Reshaping an antibody interface with an HNH endonuclease

The antibody Fv studied here covers a face of an HNH endonuclease built mainly from strands, with a helix and a loop at its margins. Aromatic and aliphatic side chains share this surface with lysines, histidines and acidic residues.

Target sequence: MVDKRKLNEKKFKNWEEFEWGRRYWYEVEGKLGWKARYVKEVDINENTLRFYQEIYDNDGRQIEVHHKYPIDEGHIRLKDKT

Starting Fv: VH: QVQLVESGGGLIQPGGSLRLSCAVSGFNFENAEMTWVRQAPGKGLEWVSVIILDLFEFYADSVVGRFTISRDNSKNTLYLQMNSLRAEDTAVYYCASNDPGYFGHYFLDYWGQGTLVTVSS VL: DIQMTQSPSTLSASVGDRVTITCRASQSITSYLAWYQQKPGKAPKLLIYDASTLQSGVPSRFSGSGSGTEFTLTISSLQPDDFATYYCQQYYSSPPLTFGQGTKVDIK

Folding the sequences together gives this model.
Amino acid sequence: MVDKRKLNEKKFKNWEEFEWGRRYWYEVEGKLGWKARYVKEVDINENTLRFYQEIYDNDGRQIEVHHKYPIDEGHIRLKDKT
Amino acid sequence: QVQLVESGGGLIQPGGSLRLSCAVSGFNFENAEMTWVRQAPGKGLEWVSVIILDLFEFYADSVVGRFTISRDNSKNTLYLQMNSLRAEDTAVYYCASNDPGYFGHYFLDYWGQGTLVTVSS
Amino acid sequence: DIQMTQSPSTLSASVGDRVTITCRASQSITSYLAWYQQKPGKAPKLLIYDASTLQSGVPSRFSGSGSGTEFTLTISSLQPDDFATYYCQQYYSSPPLTFGQGTKVDIK
């Protein structure tokens, strides 16, 4: 078996460790100054728990999240604060 | 100026294997979400697989465990490895893509012209 | 999975007719809907995204409307180039991408 941890580190380039496992992320700058963050969370055995996309506007505020694995819940717009 | 060109289709017997390629030019392939869509003769469009950047792959239930999507960013090429082929896999296979830089949008701006896979005894 | 159902499956129309095609989603997809045109032997071509936004280079006789579960593609005055099969596609919950079964527009 190929080392799943080294593969995730190469592909995502960013990670943080927790007691339950790791969170990997990769950021892509889009048009109009937007940013997407692709996040993969794994358990201590490197099994995939979640994969989701976060979208940030050009002020750095998170404006959307789209959970894709294990269950795609559709696009979720985050509530504006007044 | 965007061009997607599929190749590798042909006639194969049931249980056989085939590898499709899609050569891409005219946009930033590395940041693209690349998709395979197939169309059986006289039928509608069926999503097959997507690779999200080089981070995560999803498959239709009808192909999971048999097909593998992959990419080579140094060659600007998308692949579909098809194993354990069945008659029901007979279709024109299209590669398709969204426009890189628009996130969360899985509508398909760009399409190749397709490559025919025929699975028949 | 979200299922997409188009109606009608086939229609016959004459040049100059107003043509309306309906797409219904099995659950709300808000406005995450695209329309494609496909001619025999050719790849699909994107016409409309976000339910109502025309793709660049698409003639203004095409329009889209709807939100939630019911969507409409309209061709205000059918031209010879418009005889084709049309597909809707949701991208609210994707992957998987799901397409309608298609609507064939034939010459009367």

All structures and binding outcomes below are computed predictions, not laboratory measurements. Residues are numbered sequentially along each chain, not by an antibody scheme. Each mutant is made from, and compared with, the best design so far, called the template.

1. Heavy-chain F56->M / light-chain Y92->F alters two rings. F56, in CDR-H2, lies against target K40, T48, F51 and Y69; Y92, in CDR-L3, rests on target G74 and H75, sharing a backbone hydrogen bond with H75. Predicted binding is flat against the template, which stays. Methionine retains only F51 and Y69, phenylalanine preserves the tyrosine's contacts, and heavy-chain F103 gains target W34. The tyrosine hydroxyl appears dispensable.

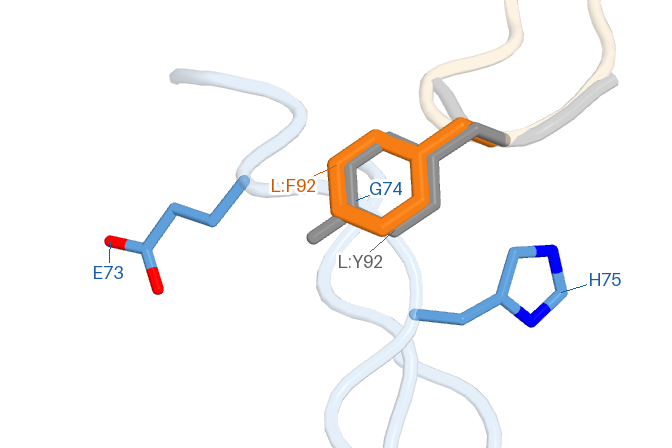
Light-chain Y92->F, with the old side chain gray, the new one orange, and target E73, G74 and H75 blue. Each close-up shows one of several predicted models, with close polar atoms joined by dashes; the text counts only contacts that most of the models share.

2. Heavy-chain G101->E / light-chain S93->Y replaces a CDR-H3 glycine, bonded backbone to backbone with target K31, and a CDR-L3 serine hydrogen-bonded to target D72. The pair is predicted to be a neutral change and is dropped. The K31 backbone bond survives, while tyrosine trades serine's bonds for packing along target D72, E73 and G74. New hydrogen bonds from its light-chain neighbors may offset a lost salt bridge between heavy-chain D99 and target K31.

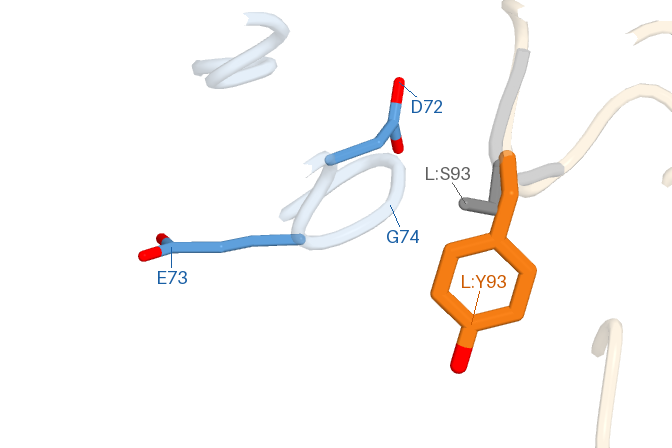
Light-chain S93->Y beside target D72, E73 and G74.

3. Heavy-chain F56->V / light-chain Y92->H revisits the rings covering the target's F51 patch and its G74 and H75. What this does, in the model, is reduce binding, so the template stands. Valine reaches only F51, histidine makes no lasting contact, and heavy-chain F58 loses target F51, K68 and Y69. Lost packing at either site could be responsible.

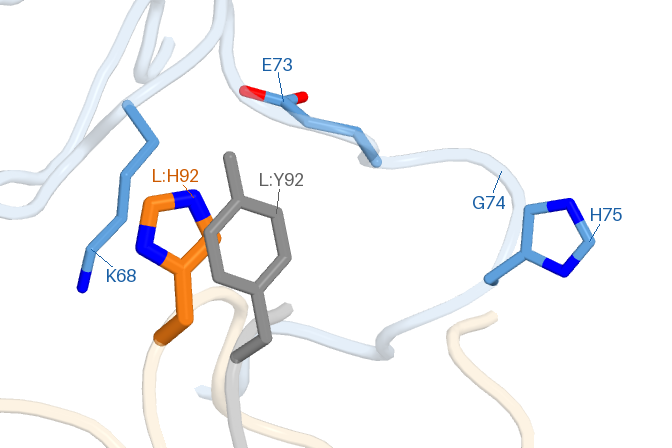
Light-chain Y92->H with target K68, E73, G74 and H75.

4. Heavy-chain D54->R / light-chain S94->D changes a CDR-H2 aspartate that grazes target K11 and a CDR-L3 serine whose backbone bonds to target H66 and D72. The predicted binding outlook is negative, and neither is kept. Arginine still only grazes K11. The new aspartate forms a salt bridge with target K68 but sits close to D72, so repulsion between like charges may outweigh that gain.

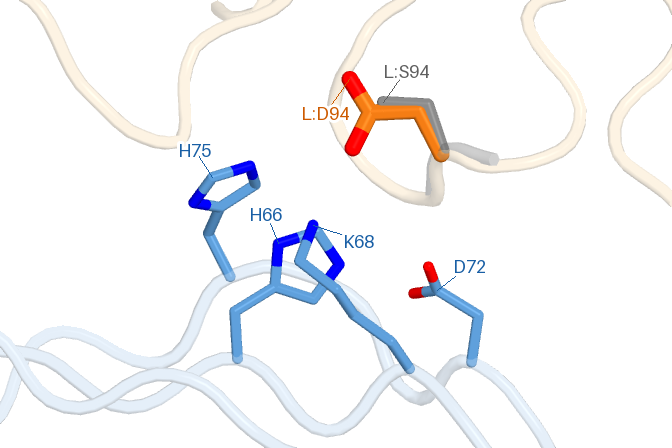
Light-chain S94->D with target H66, K68, D72 and H75.

5. Heavy-chain G104->F / light-chain P95->T replaces a CDR-H3 glycine whose backbone bonds to target H75 and a CDR-L3 proline that brushes target K68 and D72. The pair strengthens predicted binding and gives a new template. Phenylalanine lies against target G30, W34, K35, A36 and I55, its backbone bonding to Q53. Threonine bonds to D72 through backbone and side chain. Light-chain S94 gains bonds to target K68 and D72, and light-chain Y32 to target E64. Either the packing or the polar network could explain the gain.

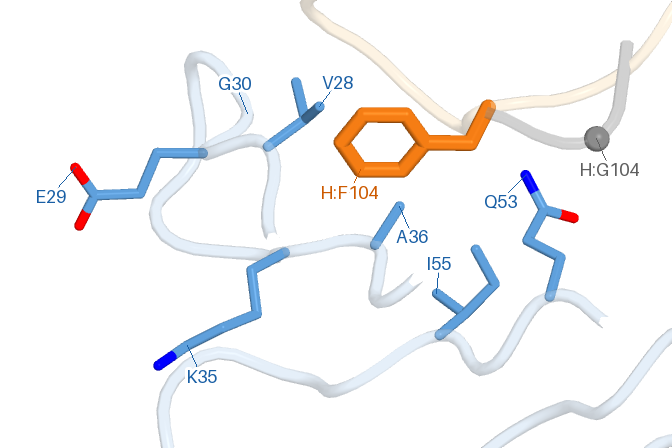
Heavy-chain G104->F among target V28, E29, G30, K35, A36, Q53 and I55.

6. Heavy-chain F56->L / Y106->W exchanges the ring on the target's F51 patch and a CDR-H3 tyrosine that contacts target H66, K68 and H75, hydrogen-bonding to K68. Computed binding is sharply down against the template, which is retained. Leucine keeps only F51, heavy-chain F58 loses that residue, and tryptophan scarcely meets H66 and K68. The bulkier ring may fit poorly, compounding the thinner CDR-H2 packing.

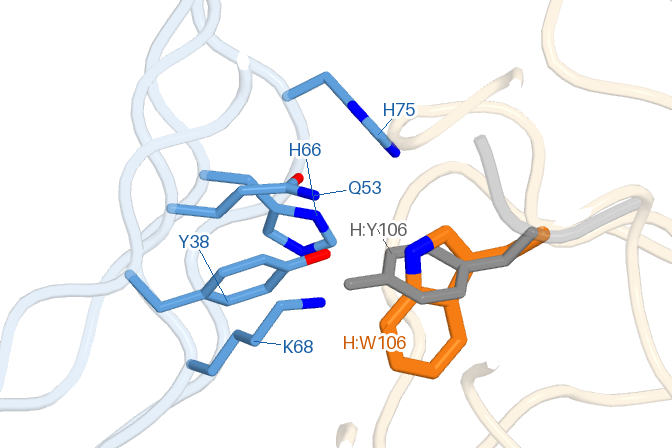
Heavy-chain Y106->W with target Y38, Q53, H66, K68 and H75.

7. Heavy-chain F56->Q / F104->Y adds polarity where phenylalanines cover the target patches around F51 and I55, respectively. Introduced into this binder, the pair is neutral for predicted binding and is not adopted. Tyrosine keeps only target W34 and I55. Glutamine touches F51 and hydrogen-bonds to target K40, perhaps compensating for the missing ring as valine and leucine cannot.

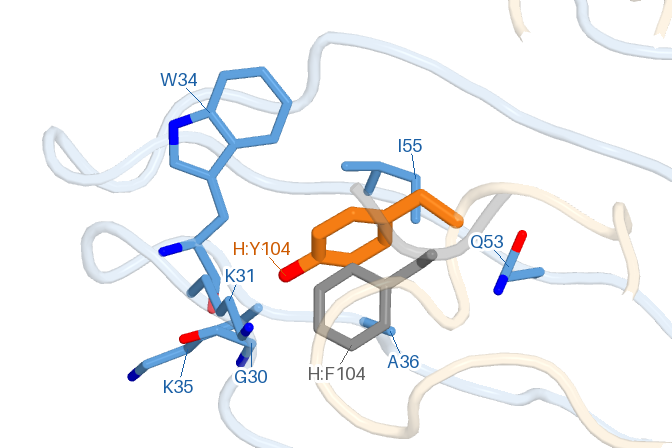
Heavy-chain F104->Y near target G30, K31, W34, K35, A36, Q53 and I55.

8. Heavy-chain P100->V / G101->A alters a CDR-H3 proline without stable target contact and the glycine bonded to target K31. The expected effect is to leave binding as it was, and the template stays. Valine remains out of contact and alanine keeps the backbone bond, which evidently does not require glycine.

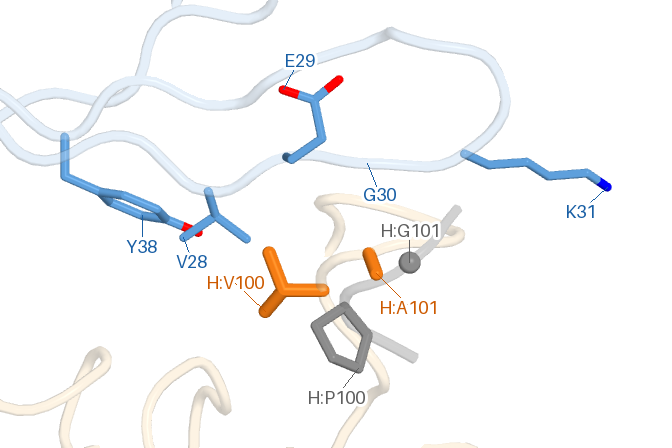
Heavy-chain P100->V / G101->A with target V28, E29, G30, K31 and Y38.

9. Heavy-chain G101->E now appears alone, at the same backbone link to target K31. The computed outlook for binding is neutral, so glycine remains. Glutamate preserves the link and adds packing and a salt bridge with K31. These bring no clear benefit, possibly because pairing the charges only repays the cost of removing their water.

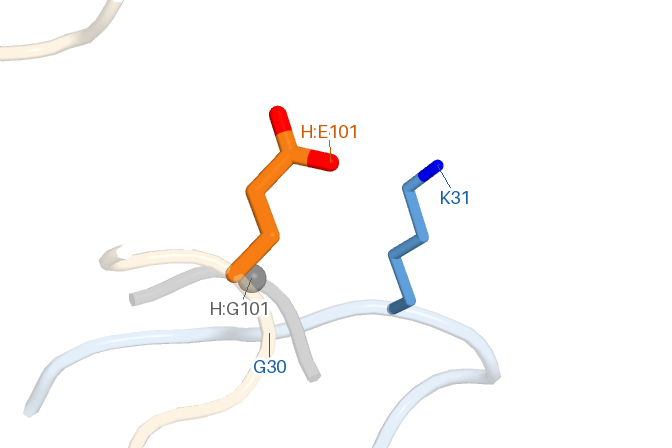
Heavy-chain G101->E beside target G30 and K31.

10. Heavy-chain E33->M / light-chain Y32->R changes CDR-H1 and CDR-L1. The glutamate touches and hydrogen-bonds to target Y38; the tyrosine bonds to target E64 and R77 and rests on H75. The pair greatly weakens modelled binding and is discarded. Methionine has no stable contact, while arginine keeps H75 and forms a salt bridge with E64 but loses R77. Losing the Y38 bond is a plausible cause, although arginine may also contribute.

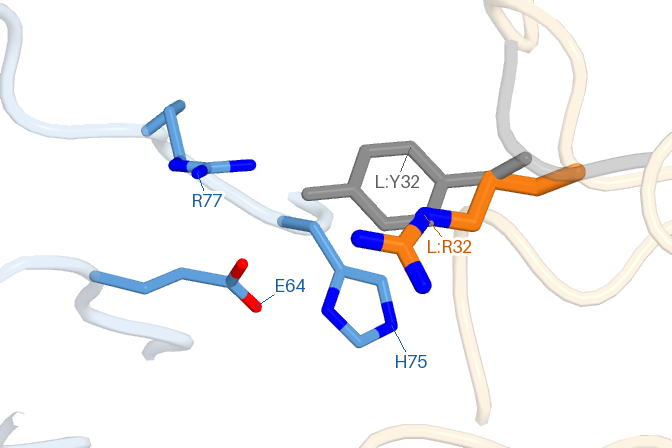
Light-chain Y32->R with target E64, H75 and R77.

11. Heavy-chain F103->W enlarges a CDR-H3 ring that, in this template, leans on target W34. Predicted binding is level with the template, so phenylalanine stays. Tryptophan lies instead on target V28, G30 and A36, apparently exchanging one packing arrangement for another of similar worth.

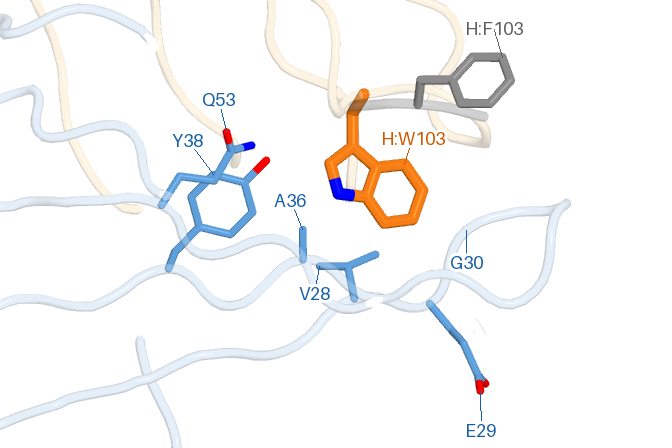
Heavy-chain F103->W, with the old binder laid onto the new pose, near target V28, E29, G30, A36, Y38 and Q53.

12. Heavy-chain F104->Y / light-chain Y92->R replaces the ring on the target's I55 patch and the ring over its G74 and H75. The combination is computed to be neutral for binding and is set aside. The new tyrosine again keeps target W34 and I55. Arginine touches G74, preserves the backbone pairing with H75 and adds a bond to that backbone. This pairing, retained by phenylalanine but lost with histidine, may matter more than an aromatic ring.

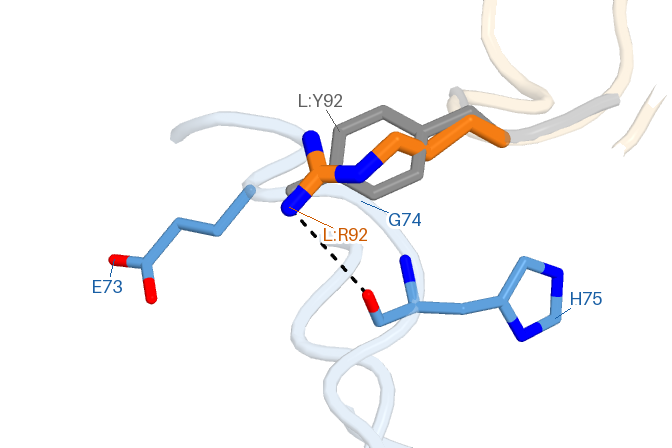
Light-chain Y92->R beside target E73, G74 and H75.

13. Light-chain S93->K replaces the serine hydrogen-bonded to target D72. What this single substitution does is boost predicted binding, and it joins the template. Lysine lies against D72 and hydrogen-bonds to its backbone. Its positive charge probably suits the acidic target loop containing D72 and E73, although no salt bridge appears.

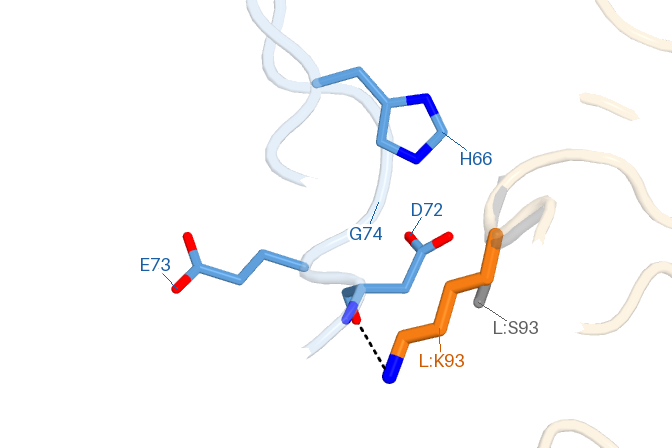
Light-chain S93->K with target H66, D72, E73 and G74.

14. Heavy-chain D54->W / L55->W changes adjacent CDR-H2 residues. The aspartate now forms a salt bridge with target K11, and the leucine nestles among target K11, F12, Y26, Y38 and F51. The modelled binding outlook is strongly negative, and the template stands. Both tryptophans touch K11, but the salt bridge disappears, position 55 loses Y38 and F51, and heavy-chain F58 also loses F51. The added bulk probably keeps the loop from seating.

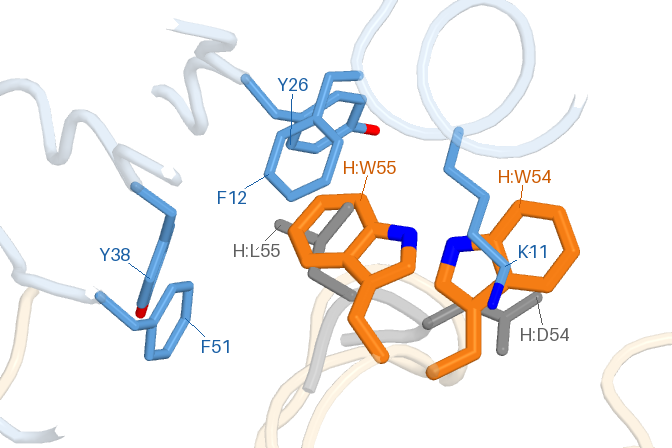
Heavy-chain D54->W / L55->W with target K11, F12, Y26, Y38 and F51.

15. Heavy-chain F104->G / Y106->D removes two CDR-H3 rings. The phenylalanine here covers target V28, G30, K35, A36 and I55; the tyrosine touches and hydrogen-bonds to target K68. The pair strengthens predicted binding, and the mutant becomes the template. Glycine only skims the surface, aspartate hydrogen-bonds to target H75, and heavy-chain F103 spreads onto target V28, E29 and G30. F103 may take over the vacated patch, while aspartate may suit the nearby lysine and histidines; neither effect is isolated.

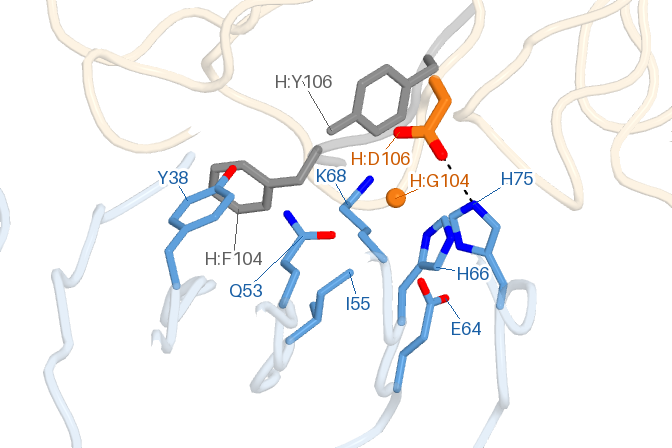
Heavy-chain F104->G / Y106->D with target Y38, Q53, I55, E64, H66, K68 and H75.

Mutant 15 is the best design, with a confidently modelled interface and far better predicted binding than the start. It carries heavy-chain Y106->D and light-chain S93->K / P95->T, with heavy-chain position 104 back at glycine.

Final Fv: VH: QVQLVESGGGLIQPGGSLRLSCAVSGFNFENAEMTWVRQAPGKGLEWVSVIILDLFEFYADSVVGRFTISRDNSKNTLYLQMNSLRAEDTAVYYCASNDPGYFGHDFLDYWGQGTLVTVSS VL: DIQMTQSPSTLSASVGDRVTITCRASQSITSYLAWYQQKPGKAPKLLIYDASTLQSGVPSRFSGSGSGTEFTLTISSLQPDDFATYYCQQYYKSTPLTFGQGTKVDIK

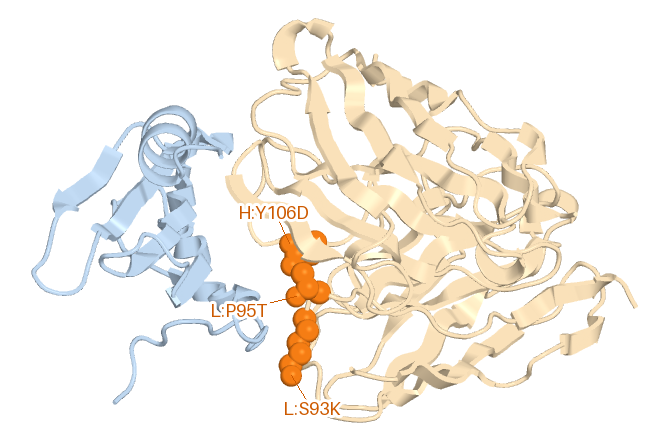
The final complex, with the target pale blue, the binder pale orange, and side chains that differ from the start as orange spheres.

The predictions favor hydrophobic heavy-chain side chains on the target's strands. Heavy-chain I52, L53, L55, F56 and F58 cover the region around target Y26, Y38, F51 and Y69, while an aromatic at heavy-chain 103 covers that around target V28 and A36. Acidic heavy-chain E33, D54, D99 and D106 engage target Y38, K11, K31 and H75, respectively, with D106 favored in combination with G104. Heavy-chain 101 binds through its backbone and tolerates several side chains.

Along the target loop from D72 to H75, the predictions favor a polar light-chain CDR-L3, with backbone pairing at 92, lysine at 93 and small hydroxyl residues at 94 and 95. The cautions all come from paired substitutions, so each is provisional. On the heavy chain, the predictions disfavor arginine at 54, tryptophans at 54, 55 or 106, valine or leucine at 56, and methionine at 33. On the light chain, they disfavor arginine at 32, histidine at 92, and an acid at 94 beside target D72.